Minibinder designs against DhaS

The target was the dihydroxyacetone kinase transcriptional activator DhaS from Holdemania, possibly a single domain of it.

Target sequence: MADLTKKAIAEGLKELCHHKDFNKISVRDITEQCGLNRQTFYYHFQDKYELLDWIYYQEGFVYLASDVTFDNWHEHMEKLLEMMRENQIFYENTISASPQCFEDYLFQITCTLFEEAIQRLDSSLRLKEDDVKLYSRFYSYGMCGIIRDWVRSGMKENPKSLSLRIRKLANDSEKMASLRLQGQF

Starting binder: SKSENEIKAEKLLKDLEAGKLKDKFTKEQQEILKKALRNALERIAKGPDSSSGRFGQLIVKFIVKYFQ

A model of the two together, with the target as the first chain:
Amino acid sequence: MADLTKKAIAEGLKELCHHKDFNKISVRDITEQCGLNRQTFYYHFQDKYELLDWIYYQEGFVYLASDVTFDNWHEHMEKLLEMMRENQIFYENTISASPQCFEDYLFQITCTLFEEAIQRLDSSLRLKEDDVKLYSRFYSYGMCGIIRDWVRSGMKENPKSLSLRIRKLANDSEKMASLRLQGQF
Amino acid sequence: SKSENEIKAEKLLKDLEAGKLKDKFTKEQQEILKKALRNALERIAKGPDSSSGRFGQLIVKFIVKYFQ
């Protein structure tokens, strides 16, 4: 079954990440680790970056995709961060070596989610469409950067604590924007 | 008309609700995927071009790509 083969390839990469920097891991290394040939790898993935992208979605996307709202997203983020810390060596290695896969994955989801959340608040704030897009991108870039820094520093802060601090910042920023826009011309 | 991804998402949800995918996903994964698919398809139905509908389309796209 194709799904079982992809999982075997993924486990091969995860094992290699315990011993070798992701940048130095070749497709040959991966196939030797999981007992498959290179043709089998290329049937499923164009390169190791497509494999990495697949793993991030398999393991993390479900926490970001469920019934996420502006009011509950920090709980879903906490679960994502907990999963990442349980797989710390893999996520530290791959995000440090090639942050773009993880950041693109996280940015796409969060930016669209924040855009929706800001538009729900917009009825009271009267924001221009361009400003909604700017604010959505601002929060998404900030979140991606904070999580990347948390990963690179050894995932030391508790996921619940980090999620709540980011949520508090977002809530405080929304309150300040609301107060400034009210009574302004 | 519904996109190919929407059609696939509706079938995946129907199969999950019927219990046909117990061997493929853990109980937790099944509940999260059902919730995500219901929410995404509802968002799309209410307004596919809205920000909410675009989020729904993104979720459907990725679930179909990575979880079928």
């Amino acid at each position: 079954m194709a799904d079982l083969t992809k999982k075997a390839i993924a486990e091969g990469l995860k094992e290699l990440c315990h011993h070798k920097d992701f940048n130095k891991i070749s497709v040959r290394d991966i196939t030797e680790q999981c007992g498959l040939n290179r043709q089998t790898f290329y049937y499923h993935f164009q390169d190791k970056y497509e494999l990495l992208d697949w793993i991030y979605y398999q393991e993390g996307f479900v926490y970001l995709a469920s019934d996420v709202t502006f009011d509950n997203w920090h709980e879903h983020m906490e679960k994502l961060l907990e999963m990442m810390r349980e797989n710390q060596i893999f996520y530290e290695n791959t995000i440090s070596a090639s942050p773009q896969c993880f950041e693109d994955y996280l940015f796409q989801i969060t930016c669209t989610l924040f855009e929706e959340a800001i538009q729900r608040l917009d009825s009271s704030l009267r924001l221009k469409e361009d400003d909604v897009k700017l604010y959505s991108r601002f929060y998404s870039y900030g979140m991606c950067g904070i999580i990347r820094d948390w990963v690179r520093s050894g995932m030391k802060e508790n996921p619940k604590s980090l999620s709540l601090r980011i949520r508090k910042l977002a809530n405080d920023s929304e309150k300040m924007a609301s107060l400034r826009l009210q009574g302004q011309f | 008309s519904k996109s190919e991804n929407e059609i696939k998402a509706e079938k995946l949800l129907k199969d999950l609700e019927a219990g046909k995918l117990k061997d493929k996903f853990t109980k937790e994964q099944q509940e999260i995927l059902k919730k995500a698919l219901r929410n995404a398809l509802e968002r799309i139905a209410k307004g596919p071009d809205s920000s909410s509908g675009r989020f729904g389309q993104l979720i459907v796209k990725f679930i179909v790509k990575y979880f079928q």

All structures and changes in binding described here came from computation, not experiment.

The first mutant put S52Q, F62S and F67Y into the binder's third helix and came out behind the starting baseline in the prediction. Binder Ser52 had rested against target Glu116, Phe62 against target Tyr57, Phe61 and Gln108, and Phe67 against target Tyr57, Gln58 and Val62. The mutant could not be placed reliably, so its contacts were unknown. Losing the ring at 62 was a plausible cost, since serine covers little aromatic surface.

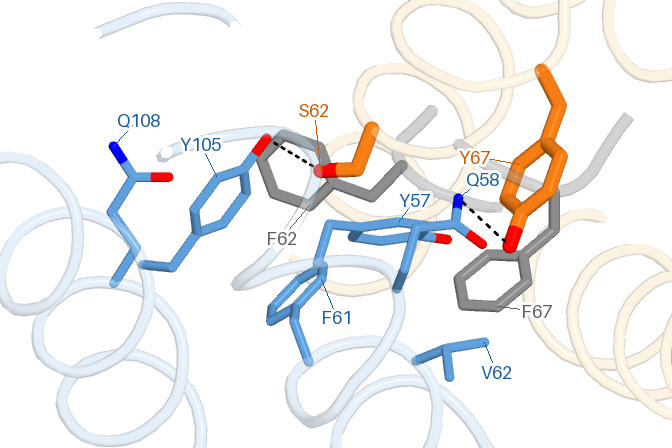
F62S and F67Y near target Tyr57, Phe61 and Gln108, with old side chains gray, new ones orange and target residues blue. Each close-up shows one of several predicted models, with close polar atoms joined by dashes; the text counts only contacts that most of the models share.

With I32P, I59V and Y66E, the prediction fell far behind, and no dependable complex emerged. Binder Ile32, in the second helix, had touched target Val62, and Ile59 target Phe61 and Ala65. Binder Tyr66 had lain against target Trp54 and Tyr57 while hydrogen bonding to Asp53. Proline could have disrupted the helix, and glutamate would have put like charge beside that aspartate.

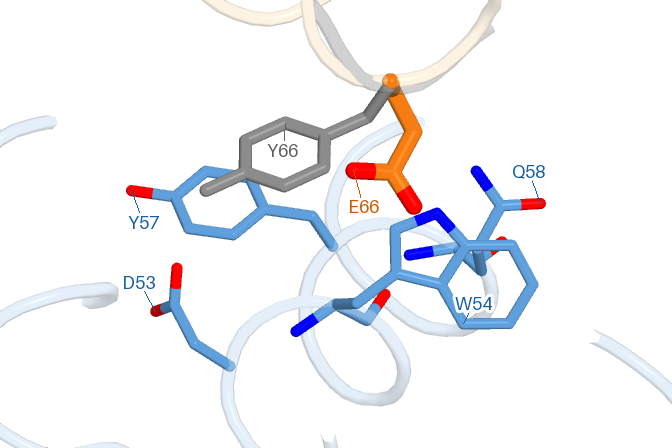
Y66E, overlaid on the earlier pose, with target Asp53, Trp54 and Tyr57.

R54Q, I59E and Y66D also came out far behind, again with an uncertain placement. Glutamine could not keep binder Arg54's salt bridge to target Glu115, and the other edits put acids where nonpolar surfaces had met. Any of these could have hurt.

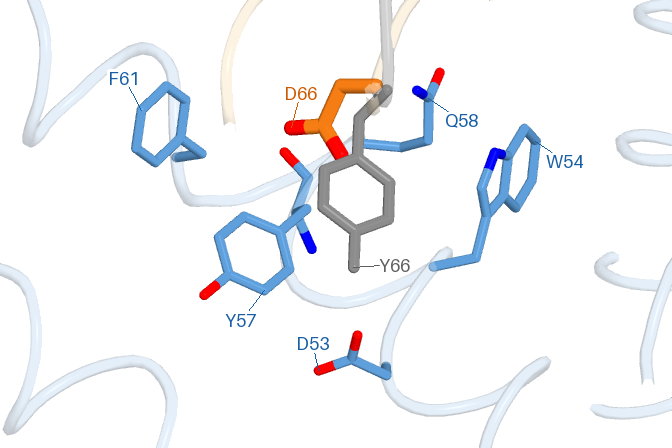
Y66D, overlaid on the earlier pose, with target Asp53, Trp54 and Tyr57.

The mutant carrying K35Y, R43K and I63V trailed in the prediction. Binder Lys35 had only grazed target Asp67, and Ile63 had leaned on target Phe61. Binder Arg43 had reached both the backbone of target Val68 and the charge of Glu116. Lysine may be less able to span those partners, though no trustworthy model showed this.

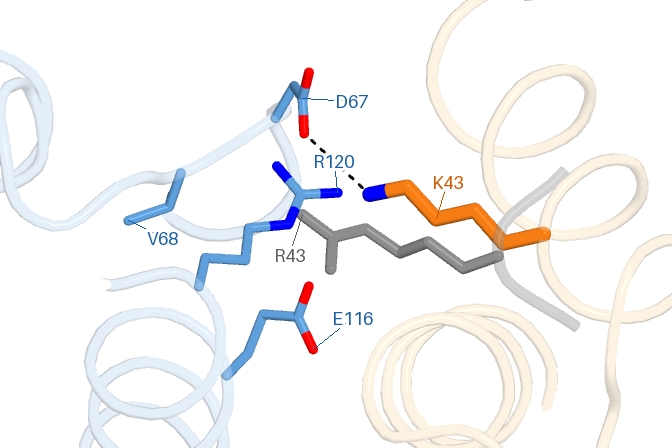
R43K beside target Val68 and Glu116.

A36Y, S51N and I63Y left the design far behind. Binder Ala36 had sat against target Ala65 and Ser66, Ser51 had hydrogen bonded to target Gln119, and Ile63 had met target Phe61. Each replacement was larger, so crowding was a reasonable guess, but the binding geometry stayed unresolved.

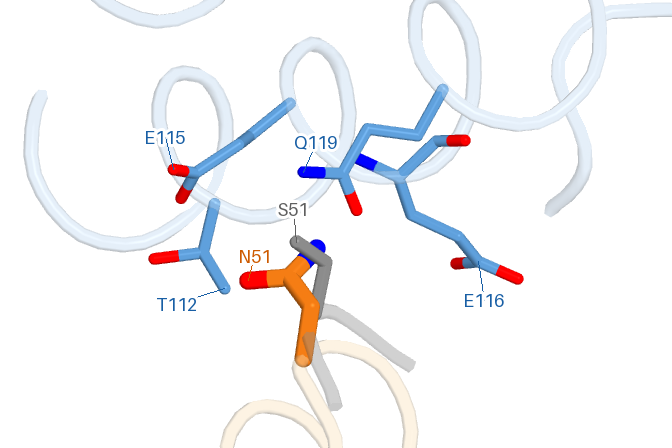
S51N, overlaid on the earlier pose, with target Glu115, Glu116 and Gln119.

The prediction put E28M, F55G and F67Y far behind as well, without a credible pose. Binder Glu28 had scarcely reached target Tyr63, and tyrosine preserved the ring at 67. Suspicion fell mainly on glycine, which removed binder Phe55's cover of target Thr112 and Leu113 and tends to loosen helices.

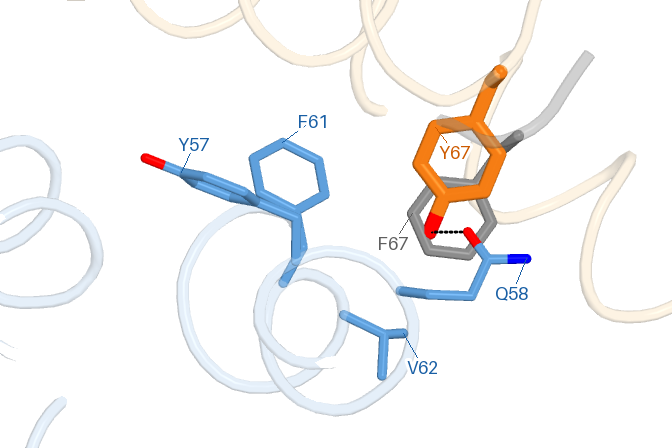
F67Y among target Tyr57, Gln58, Phe61 and Val62.

Combining K61L, F62K and Y66F gave a mutant that came out far behind and lacked a settled placement. Binder Lys61 had held no lasting contact. Lysine at 62 brought charge toward target Tyr57 and Phe61, while phenylalanine at 66 lacked the hydroxyl to bond with target Asp53. Their effects could not be separated.

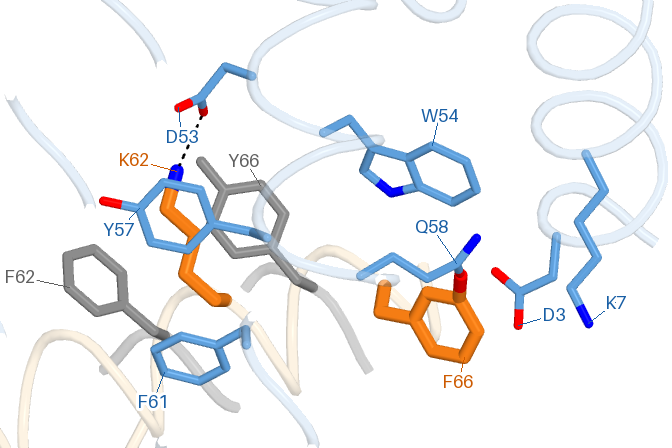
Y66F and F62K near target Asp53, Trp54, Tyr57 and Phe61.

I32L, L33F and K35L, all in the second helix, came out behind in the prediction. Binder Ile32 had rested on target Val62, while Leu33 and Lys35 had only brushed target Val62 and Asp67, respectively. With no reliable model of the mutant, the contacts offered no explanation.

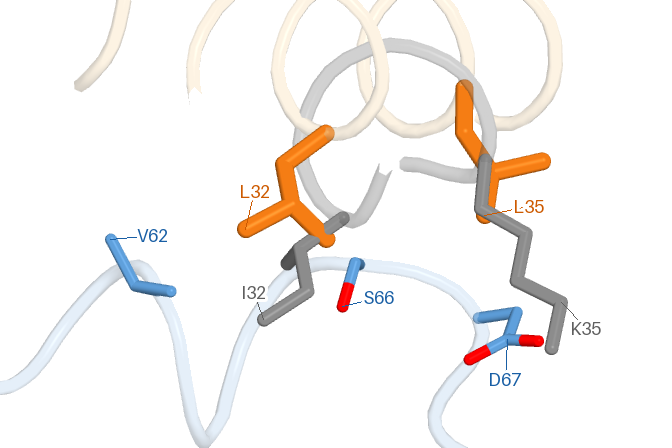
I32L and K35L beside target Val62, Ser66 and Asp67.

I32A, L33H and Y66W came out far ahead in the prediction and became the baseline. Binder Trp66 gave up the tyrosine's hydrogen bonds but spread across target Glu50, Asp53, Trp54 and Tyr57. Binder His33 hydrogen bonded to target Tyr57 and pressed on Val62, while Ala32 met target Tyr63 instead of Val62. Elsewhere, binder Phe55 gained target Val68 and Ile109, though Phe62 and Phe67 lost their packing on target Tyr57. The broader ring and new polar contact may have seated the binder better, but no edit was tested alone.

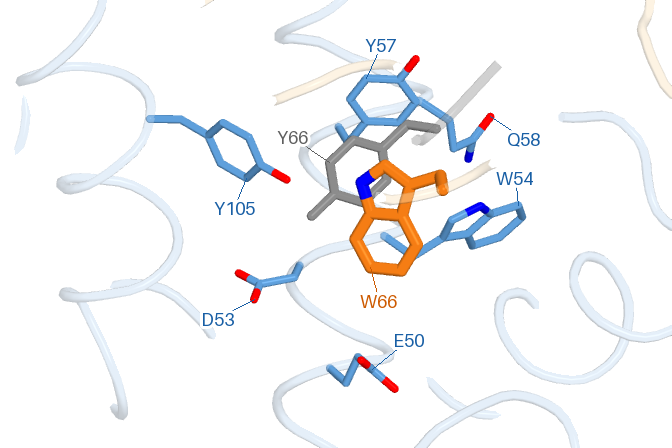
Y66W against target Glu50, Asp53, Trp54 and Tyr57.

K24Y, L58A and I59V fell behind this baseline. Binder Tyr24, in a loop, turned a faint contact into packing on target Asp3 and a backbone hydrogen bond to Lys7. Binder Val59 still reached target Ala65, but Ala58 lost the leucine's contact with target Gln108, which perhaps outweighed the loop's gains.

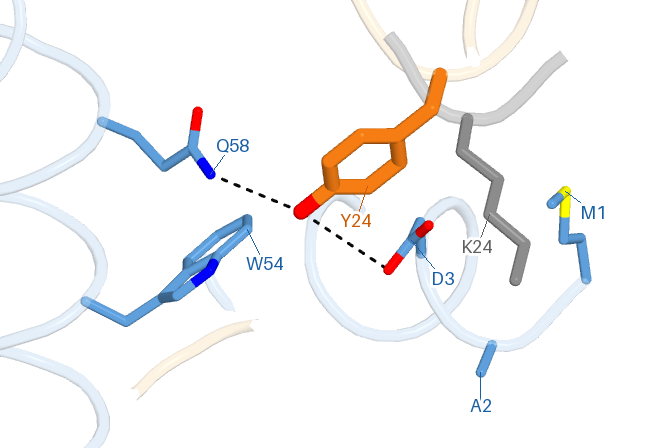
K24Y near target Met1, Ala2 and Asp3.

The prediction left E28K, Q29E and S51A about level, so the baseline stood. Binder Lys28 settled onto target Tyr63, and Glu29 formed a salt bridge with target Lys7, where both predecessors had made only glancing contacts. Binder Ala51 lay against target Glu115 and Glu116 but lost the hydrogen bond to Gln119. Gains and losses may have cancelled.

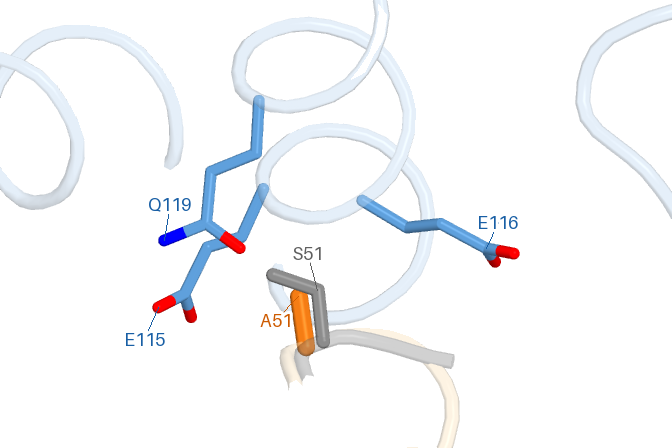
S51A beside target Glu115, Glu116 and Gln119.

A mutant with E28D, N39D and L58F came out behind. Binder Asp28 remained marginal, while Asp39 brought negative charge close to target Asp67. Binder Phe58 extended from target Gln108 onto Ile109 and Thr112, but binder Phe55 lost that isoleucine and Arg54 lost its salt bridge. Repulsion and displaced neighbours were both plausible costs.

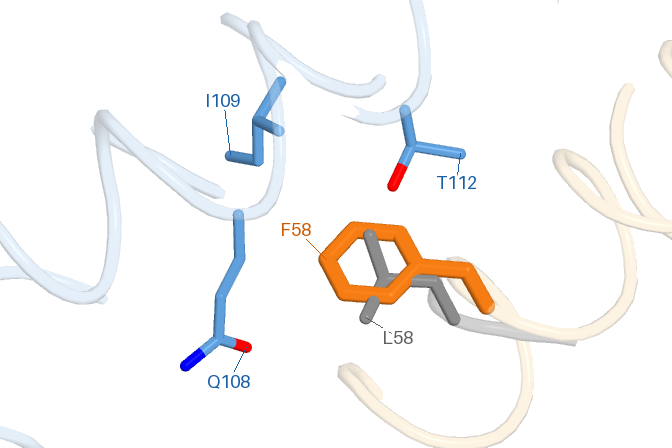
L58F against target Gln108, Ile109 and Thr112.

K24Q, N39H and R43W also finished behind in the prediction. Binder Gln24 hardly touched the target. Binder His39 improved on the asparagine's slight contacts, meeting target Ser66 and Asp67 and bonding to the Val68 backbone. Binder Trp43, however, merely rested on target Thr69, giving up arginine's backbone bond and its salt bridge to target Glu116, the likeliest loss.

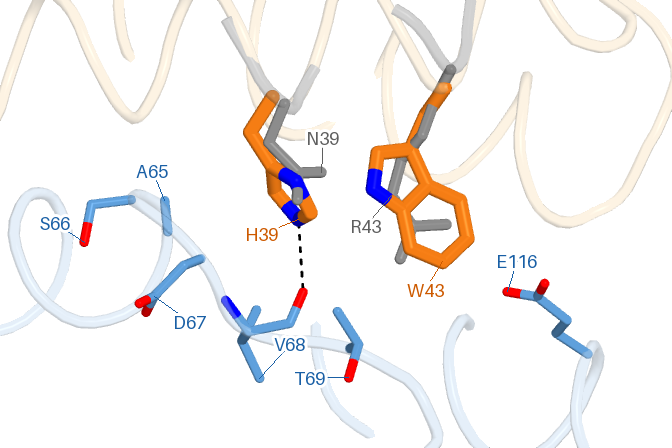
N39H and R43W along target Ser66 to Thr69, with Glu116.

Q29E, A32I and F67S moved ahead in the prediction and were carried forward. Binder Glu29 paired with target Lys7 and hydrogen bonded to Gln58, and Ile32 reached target Val62 and Ser66 as well as Tyr63. Binder Ser67 made no lasting contact, but the phenylalanine had by then been barely engaged. Since Q29E had also appeared in the level mutant, it could not take the credit alone.

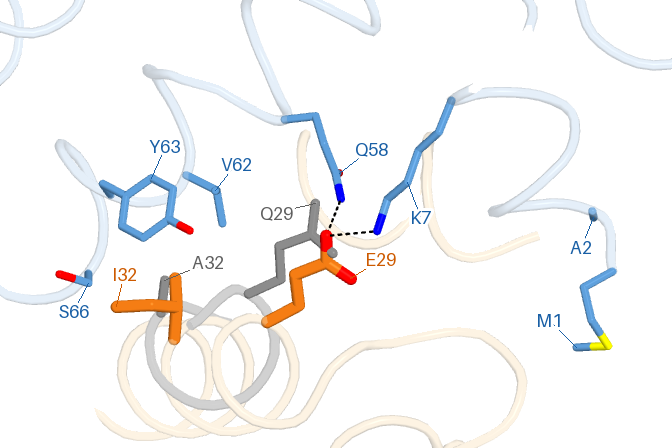
A32I and Q29E with target Lys7, Gln58, Val62, Tyr63 and Ser66.

S51I, I59T and I63F dropped far behind the new baseline. Binder Ile51 touched more of the target helix around Glu115 but lost the bond to Gln119. Binder Thr59 nearly let go of target Ala65, while Phe63 added target Val62 to its Tyr57 contact. Binder Phe62 lost target Gln108, and Trp66 lost a hydrogen bond to target Tyr105, suggesting that the added bulk had shifted the helix.

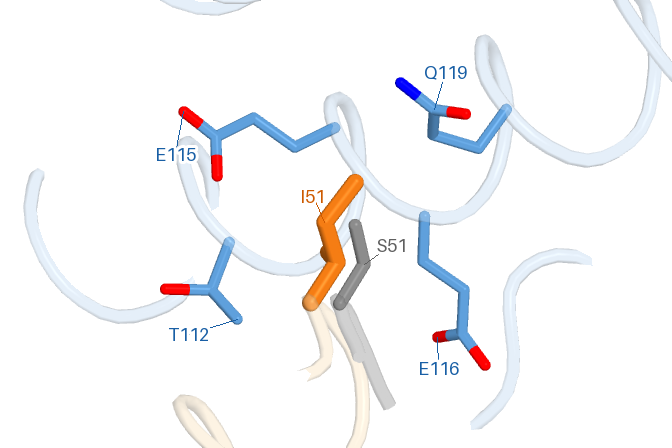
S51I beside target Thr112, Glu115, Glu116 and Gln119.

With E28K, I32A and A40S, the design came out ahead in the prediction and replaced the baseline. Binder Lys28 stayed on target Tyr63 without the glutamate's hydrogen bond, Ala32 kept only Tyr63, and position 40 remained out of steady contact. Binder Lys35 also lost a salt bridge to target Asp67. These contacts did not explain the gain, and both alanine and isoleucine at 32 had now featured in improvements.

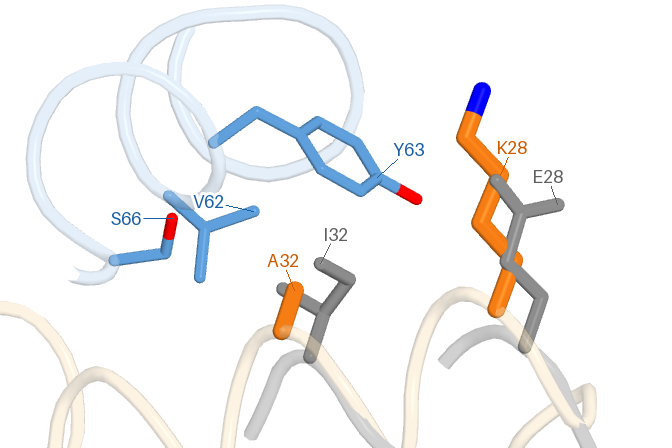
I32A and E28K near target Val62, Tyr63 and Ser66.

R43I, S51R and F55V came out far behind, with no convincing complex. Isoleucine could not reproduce binder Arg43's polar bonds, and arginine was much bulkier than binder Ser51. Valine probably could not span target Val68, Ile109, Thr112 and Leu113 as binder Phe55 had.

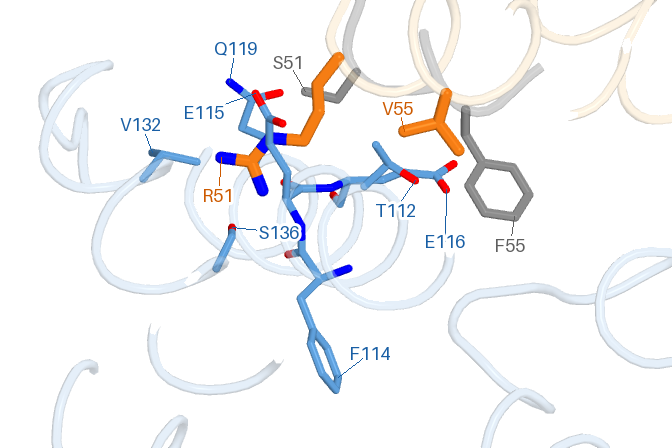
S51R and F55V, overlaid on the earlier pose, with target Thr112, Glu115, Glu116 and Gln119.

The prediction placed K24R, F62M and K65A behind. Binder Arg24 turned a fleeting touch of target Asp3 into a salt bridge, but Ala65 gave up the lysine's bridge to target Asp53. Binder Met62 kept target Tyr57 and Tyr105 while losing Gln108 and Ile109. The third helix apparently lost more than the loop gained.

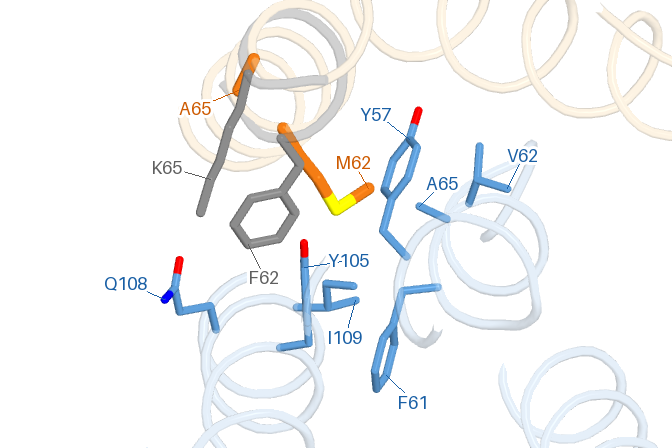
F62M and K65A with target Tyr57, Tyr105, Gln108 and Ile109.

The best design was therefore the baseline established by E28K, I32A and A40S, which also retained Q29E, L33H, Y66W and F67S. It came out far ahead of the start, with a confidently predicted interface.

Final binder: SKSENEIKAEKLLKDLEAGKLKDKFTKKEQEAHKKALRNSLERIAKGPDSSSGRFGQLIVKFIVKWSQ

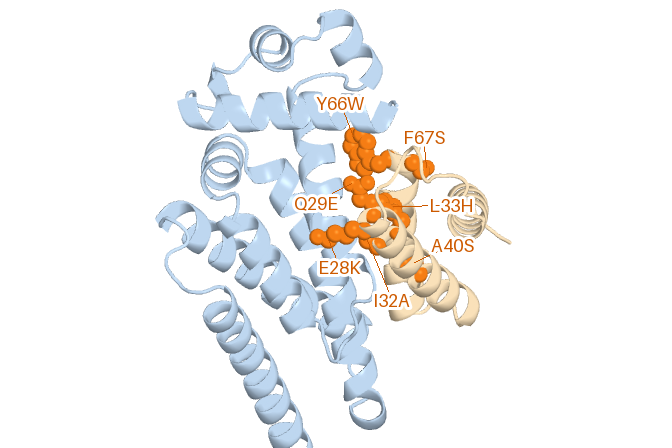
The final complex, with the target pale blue, the binder pale orange and side chains changed from the start as orange spheres.

Although edits were always judged in groups, the predictions favored a third helix carrying large aromatic side chains: binder Phe55 over target Val68, Ile109, Thr112 and Leu113, Phe62 between target Tyr57 and Tyr105, and Trp66 beside target Trp54. Binder Leu58, Ile59 and Ile63 supplied medium-sized nonpolar packing between them. Around this core, binder Arg43, Arg54 and Lys65 matched target Glu116, Glu115 and Asp53, and a small binder Ser51 bonded to target Gln119. On the second helix, the favored designs paired binder His33 with target Tyr57 and Glu29 with target Lys7, kept position 36 small, and accepted alanine or isoleucine at 32.

The predictions went against mutants that shrank the core aromatics, enlarged binder positions 51 or 63, replaced Arg43, or put acids at 39, 59 or 66. Extra contacts from the binder's loop at 24 never made up for the edits that accompanied them.